The target is a bacterial CPXCG motif-containing cysteine-rich protein.

Target sequence: MATTVDNYFQAGWRDQQHTCAACEWKGSSRAMVMELAEDVTEYDCPVCENPLLIVVHPDIDQVQAAAASGNEEAQQQLEIIASFPRPD

Starting minibinder sequence: SFEKMAIIKKFKRMLRKARKDGVPDSHLIVIYAHMVNVVMSSKEKDYKKLERRAVKELEEHIAFAPRIVARSQ

All structures and binding outcomes here are computed predictions rather than measurements.

What does R19K do to the starting design, our first template? Arg19, in the binder's first helix, hydrogen-bonds to the backbone of target Ser29 and Met32 and lies against target Met34 and Tyr43. The mutant scores below the template. Lys19 keeps only the contact with Met34. The charge is unchanged, so the likely loss is arginine's broad, flat tip, which can donate hydrogen bonds to separate backbone oxygens.

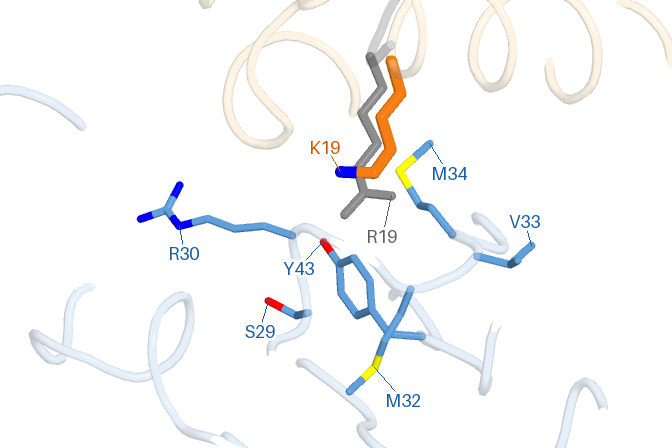
R19K with target Ser29, Met32, Met34 and Tyr43, showing the old side chain in gray, the new one in orange and target residues in blue. In every panel, a dashed line is a polar contact in that particular model; the discussion ignores those that don't recur across predictions.

How does the binder's second helix take D25F and I29S together? Asp25 hydrogen-bonds to target Tyr43, and Ile29 rests on target Tyr8 and His57. The predicted effect is strongly negative, and the binder can no longer be placed reliably on the target. Phenylalanine cannot supply aspartate's hydrogen bond, and serine has little of isoleucine's nonpolar surface, so either mutation could be responsible.

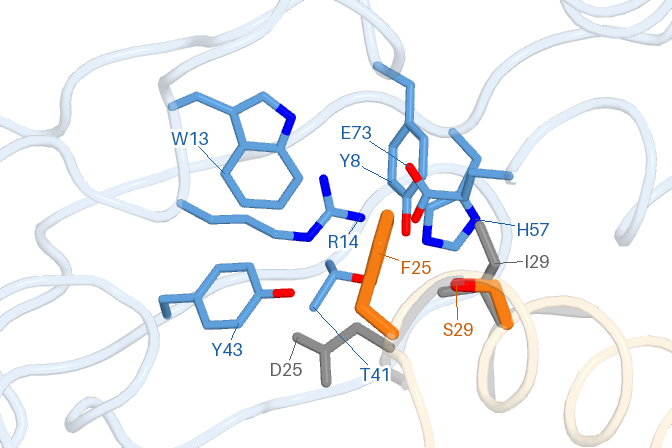
D25F and I29S laid onto the template's pose, near target Tyr8, Tyr43 and His57.

What happens with R16H, in the first helix? Binder Arg16 forms a salt bridge with target Glu35 and a hydrogen bond to the backbone of target Met34. This mutant scores about level with the template, which stays as it is. His16 lies along target Met34, Glu35 and Leu36 and hydrogen-bonds to the Leu36 backbone. These contacts may make up for the ones arginine provided.

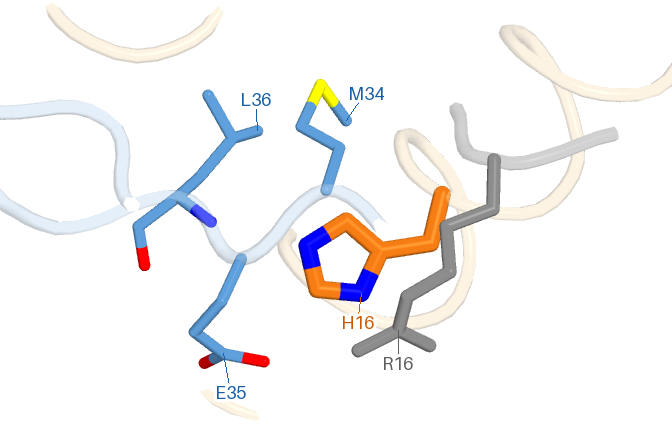
R16H beside target Met34, Glu35 and Leu36.

Does the shift in side-chain branching from L28I matter? Leu28, in the binder's second helix, touches target Met34. The predicted effect is neutral, and the mutation is not kept. Ile28 reaches target Leu36 as well as Met34, and binder Asp25 also comes against Met34. Either nonpolar shape seems adequate here, and the extra contacts bring no evident benefit.

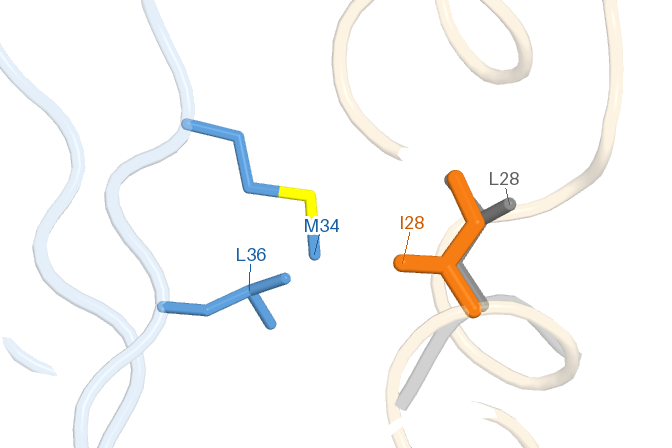
L28I with target Met34 and Leu36.

What follows when K12L puts a nonpolar side chain in the first helix? Binder Lys12 donates a hydrogen bond to the backbone of target Leu36. The mutant scores far below the template, with no dependable bound arrangement. Leucine's side chain cannot donate that bond, which suggests that lysine helps fix the helix against the target's strand, although the lost charge may also matter.

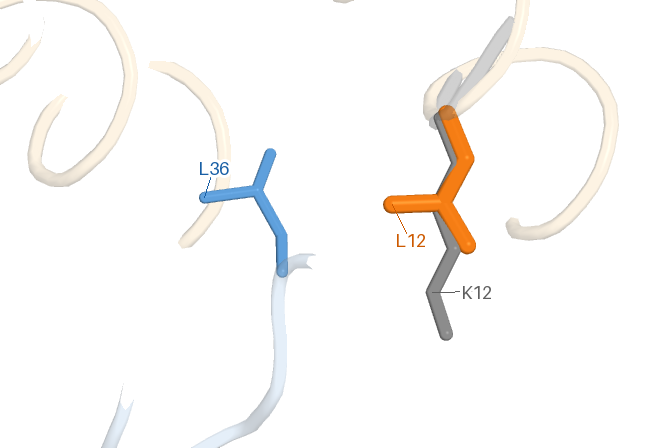
K12L laid onto the template's pose, next to target Leu36.

How do S26A and Y32I fare as a pair in the second helix? Binder Ser26 nestles among target Tyr8, Glu73 and Gln77, hydrogen-bonding to Glu73 through its side chain and to the other two through its backbone. Binder Tyr32 leans on target Leu36. The pair has a large negative predicted effect and leaves the binder's position uncertain. Losing serine's hydroxyl or tyrosine's broad ring could explain this, but their shares cannot be separated.

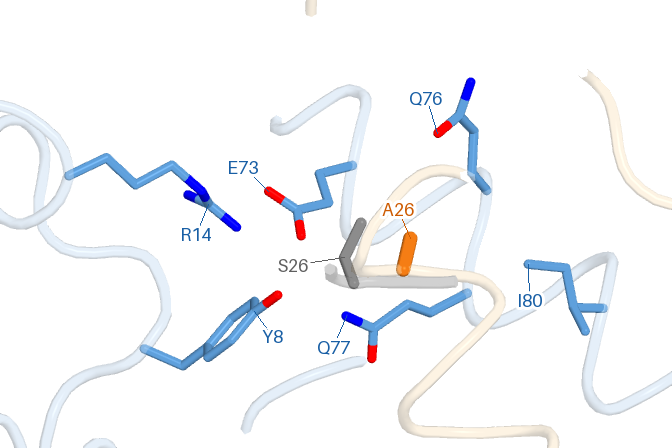
S26A among target Tyr8, Glu73, Gln77 and their neighbors.

What comes of placing an aromatic ring in the second helix with V30Y? Binder Val30 sits against target Gln77, Ile80 and Phe84. The mutant scores above the template and takes its place. Tyr30 still touches Gln77 and Ile80, trades Phe84 for target Ile81, and hydrogen-bonds to Gln77. Its reach and hydroxyl may help, though contacts also shift at binder Arg16 and Ser26, so the gain need not be purely local.

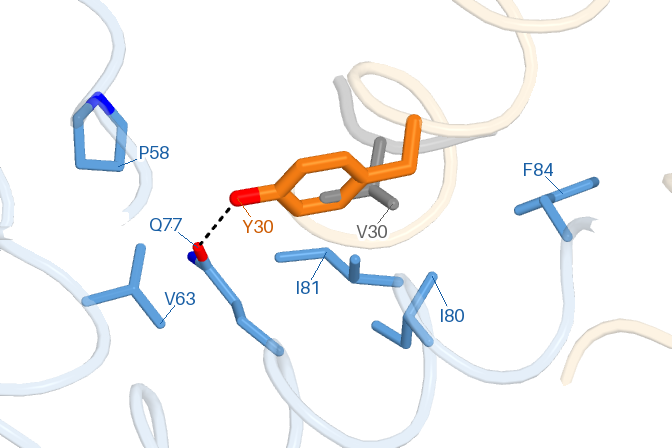
V30Y with target Gln77, Ile80, Ile81 and Phe84 among the surrounding residues.

Where does combining R19I with H34M lead? Binder Arg19 still bonds to the backbone of target Ser29 and Met32 and touches Met34 and Tyr43, while binder His34, in the second helix, meets target Phe84. The predicted effect is strongly negative, and no trustworthy complex emerges. Isoleucine cannot make arginine's side-chain hydrogen bonds, a reason consistent with R19K, but H34M may contribute too.

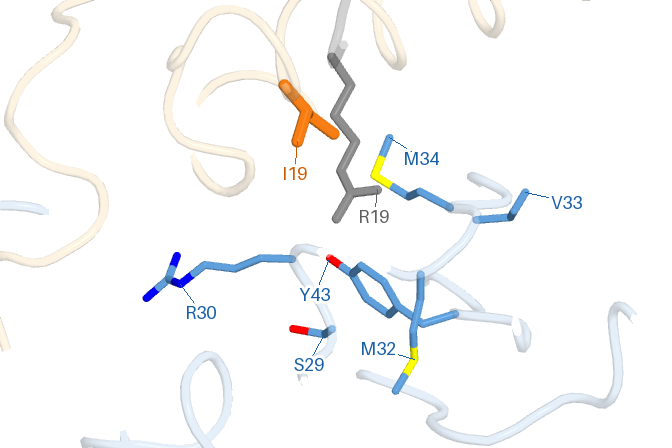
R19I near target Ser29, Met32, Met34 and Tyr43.

Does lengthening an acidic side chain with D21E make a difference? Asp21, in the binder's first helix, has no lasting contact with the target. Mutant and template score about the same, so Asp21 stays. Glu21 also makes no lasting contact, and keeping the same charge outside the interface probably leaves little to change.

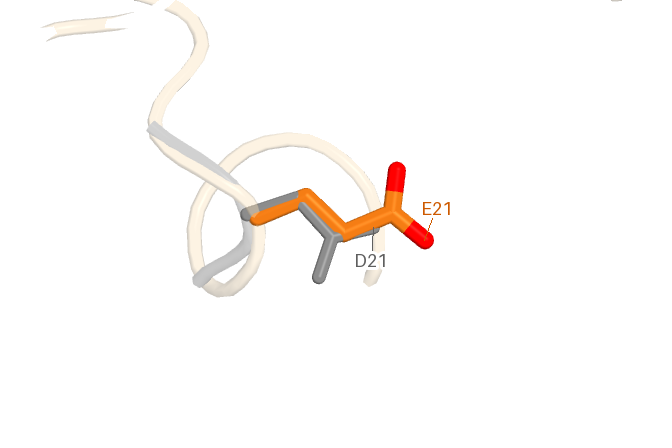
D21E, with no target residue close enough to draw.

What is the effect of I29H together with I31F, both in the second helix? In the template, binder Ile29 touches target Tyr8 and His57, and binder Ile31 touches target Phe84. The mutant scores far below the template. Both new rings keep those partners, and His29 adds target Pro58. Elsewhere, binder Arg16 stops packing against target Met34, and binder Ser26 loses contacts with target Gln77 while gaining one with Glu73. The rings may disturb the surrounding fit, though neither can be blamed alone.

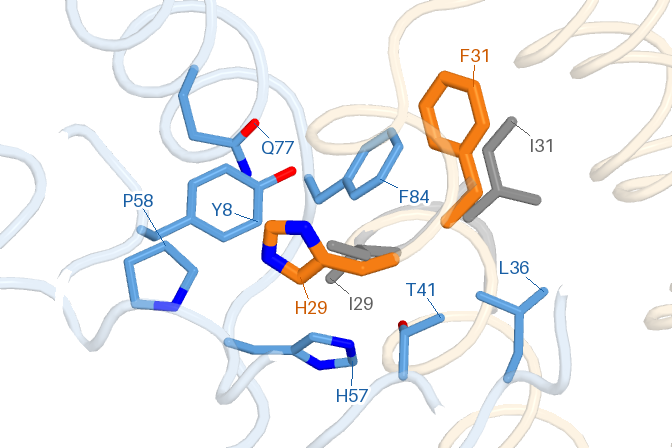
I29H and I31F with target Tyr8, His57, Pro58, Gln77 and Phe84.

What about R53E and P66A, in the binder's third helix? Neither Arg53 nor Pro66 is in steady contact with the target. The mutant scores far above the template, and both mutations are carried forward. Glu53 and Ala66 make no steady contact either. Binder Asp25 now packs against target Met34 and Tyr43, and binder Arg16 exchanges packing on Met34 for a bond to its backbone, while binder Ser26 and Tyr30 each lose a hydrogen bond to target Gln77. These shifts do not readily explain so large a gain. Removing proline may steady the helix, and the charge reversal may improve the binder's electrostatics, but neither is tested alone.

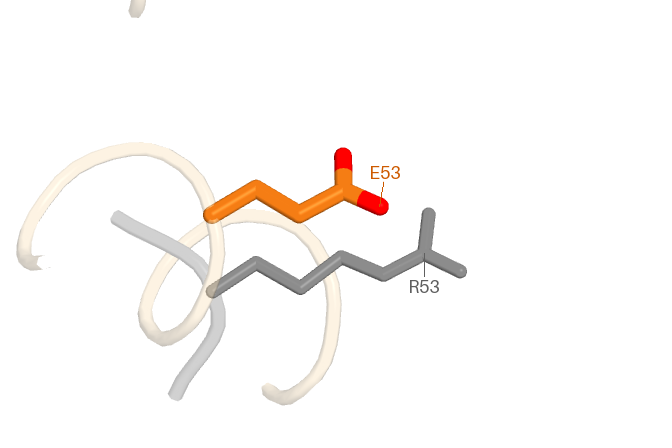
R53E, with no target residue near enough to be shown.

How does I29H behave by itself in this new template? Binder Ile29 again rests on target Tyr8 and His57. The predicted effect is negative. His29 touches His57 and hydrogen-bonds to it, but gives up Tyr8, and contacts shift at binder Ser26 and Tyr30. Since the earlier His29 mutant keeps Tyr8 and still falls behind, the broader inference is that isoleucine's nonpolar shape suits this site better than a polar ring.

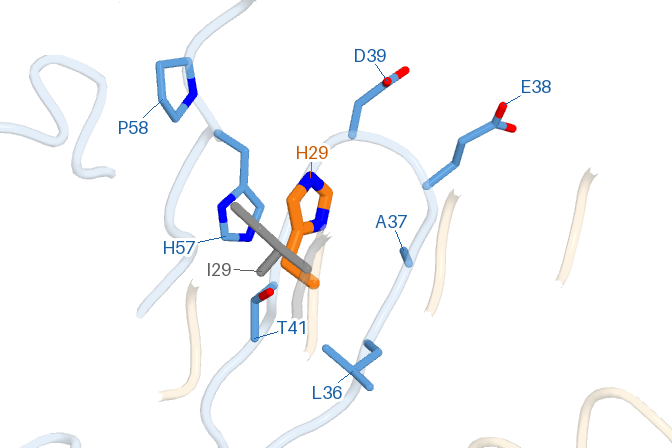
I29H with target His57, Pro58 and nearby residues including Leu36 and Thr41.

Does the methyl group added by S41T change anything? Ser41 lies in the binder's second helix and has no regular partner on the target. The outcome is essentially unchanged, and the template keeps serine. Thr41 finds no partner either, so this conservative exchange appears to be tolerated.

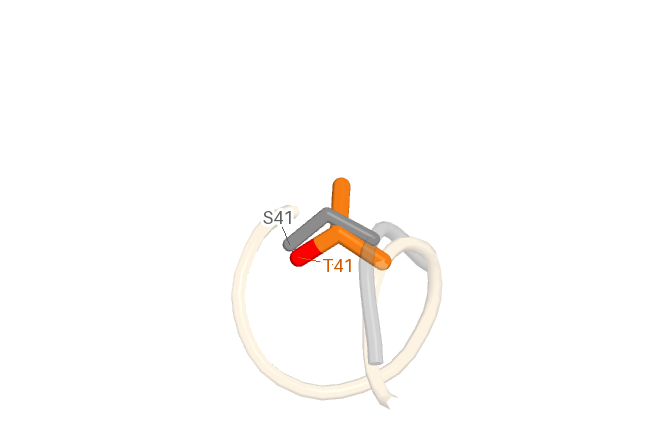
S41T, with no target residue within drawing distance.

What happens if Y30V restores the original residue in the second helix? By now, binder Tyr30 hydrogen-bonds to the backbone of target Pro58 and touches target Val63, Gln77, Ile81 and Phe84. The predicted effect is positive, and this mutant becomes the template. Val30 settles against target Gln77, Ile80 and Ile81, while binder Asp25, Ser26 and Ile31 lose some contact with the target. The contacts alone do not explain the gain. Tyrosine is favored before R53E and P66A and valine afterward, which suggests that the preference here depends on the rest of the binder.

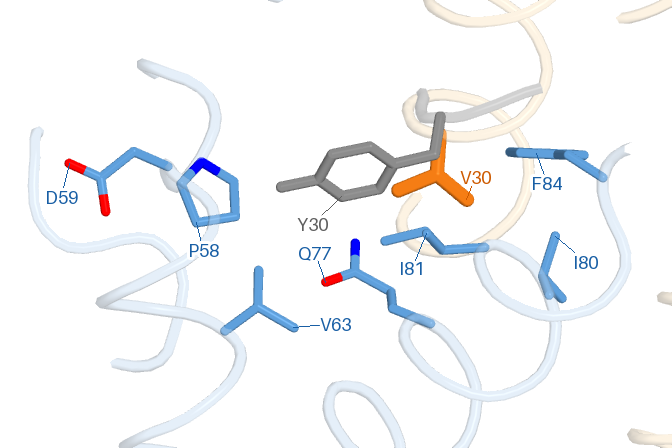
Y30V with target Pro58, Val63, Gln77, Ile80, Ile81 and Phe84.

How does the third helix respond to the larger side chain of A65L? Binder Ala65 only grazes target Ile80. This mutant scores below the template. Leu65 makes fuller contact with Ile80, binder Val30 gains target Phe84, and binder Ile31 gains both, while binder Ser26 stops packing against target Gln77. The added bulk may shift the helices at the expense of the fit around Ser26, although the contacts give no clear answer.

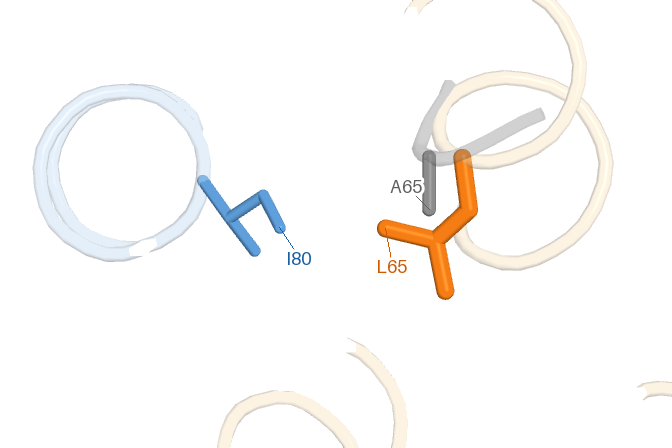
A65L next to target Ile80.

What do I31V and H34Y do together in the second helix? Binder Ile31 lightly brushes target Ile80 and Phe84, and binder His34 lies against Phe84. The predicted effect is roughly neutral, and neither mutation is adopted. Val31 remains at the margin, while Tyr34 keeps Phe84 and extends to target Pro85 and Arg86. Reaching further along the target's tail may add little, or the two mutations may offset each other.

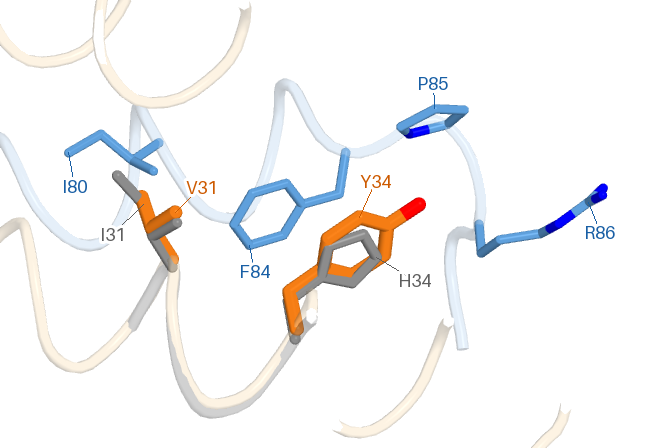
I31V and H34Y with target Ile80, Phe84, Pro85 and Arg86.

The best design overall is the template left by Y30V. It differs from the start only by R53E and P66A, scores far above it, and has a confidently predicted interface.

Final sequence: SFEKMAIIKKFKRMLRKARKDGVPDSHLIVIYAHMVNVVMSSKEKDYKKLEREAVKELEEHIAFAARIVARSQ

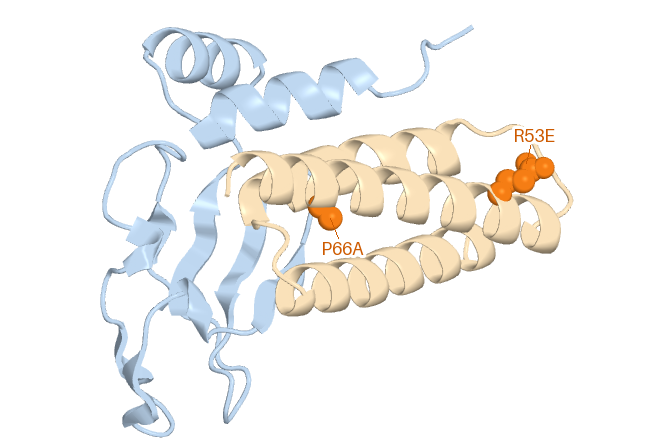
The final complex, with the target in pale blue, the binder in pale orange and the side chains changed by R53E and P66A as orange spheres.

The predictions favor a binder that offers hydrogen-bond donors to the target's backbone at Ser29, Met32 and Leu36, using arginine at binder position 19 and lysine at 12. Around them, binder Leu15, Tyr32 and a leucine or isoleucine at 28 cover target Leu36 and Met34, and position 16 accepts arginine or histidine. In the second helix, the favored set is small, polar Asp25 and Ser26, facing target Tyr43, Tyr8 and Gln77, with nonpolar Ile29 against target Tyr8 and His57.

The target's patch of Ile80, Ile81 and Phe84 is met by compact Val30 in the final binder and by a ring at binder position 34. The third helix does best with Glu53 and Ala66 as a pair. In the final model, its Phe64 and Ile68 rest on target Ile80, Arg71 forms a salt bridge with target Glu79, and Ser72 hydrogen-bonds to target Glu72 and Gln76, though no mutant probes those positions.

The predictions argue against replacing the donors at binder positions 12 and 19, putting a polar residue at 29, or enlarging Ala65 to leucine. Mutants that strip the polar groups from 25 or 26 also fare poorly, though only tested alongside another mutation. Added contacts alone are no sure route to better predicted binding.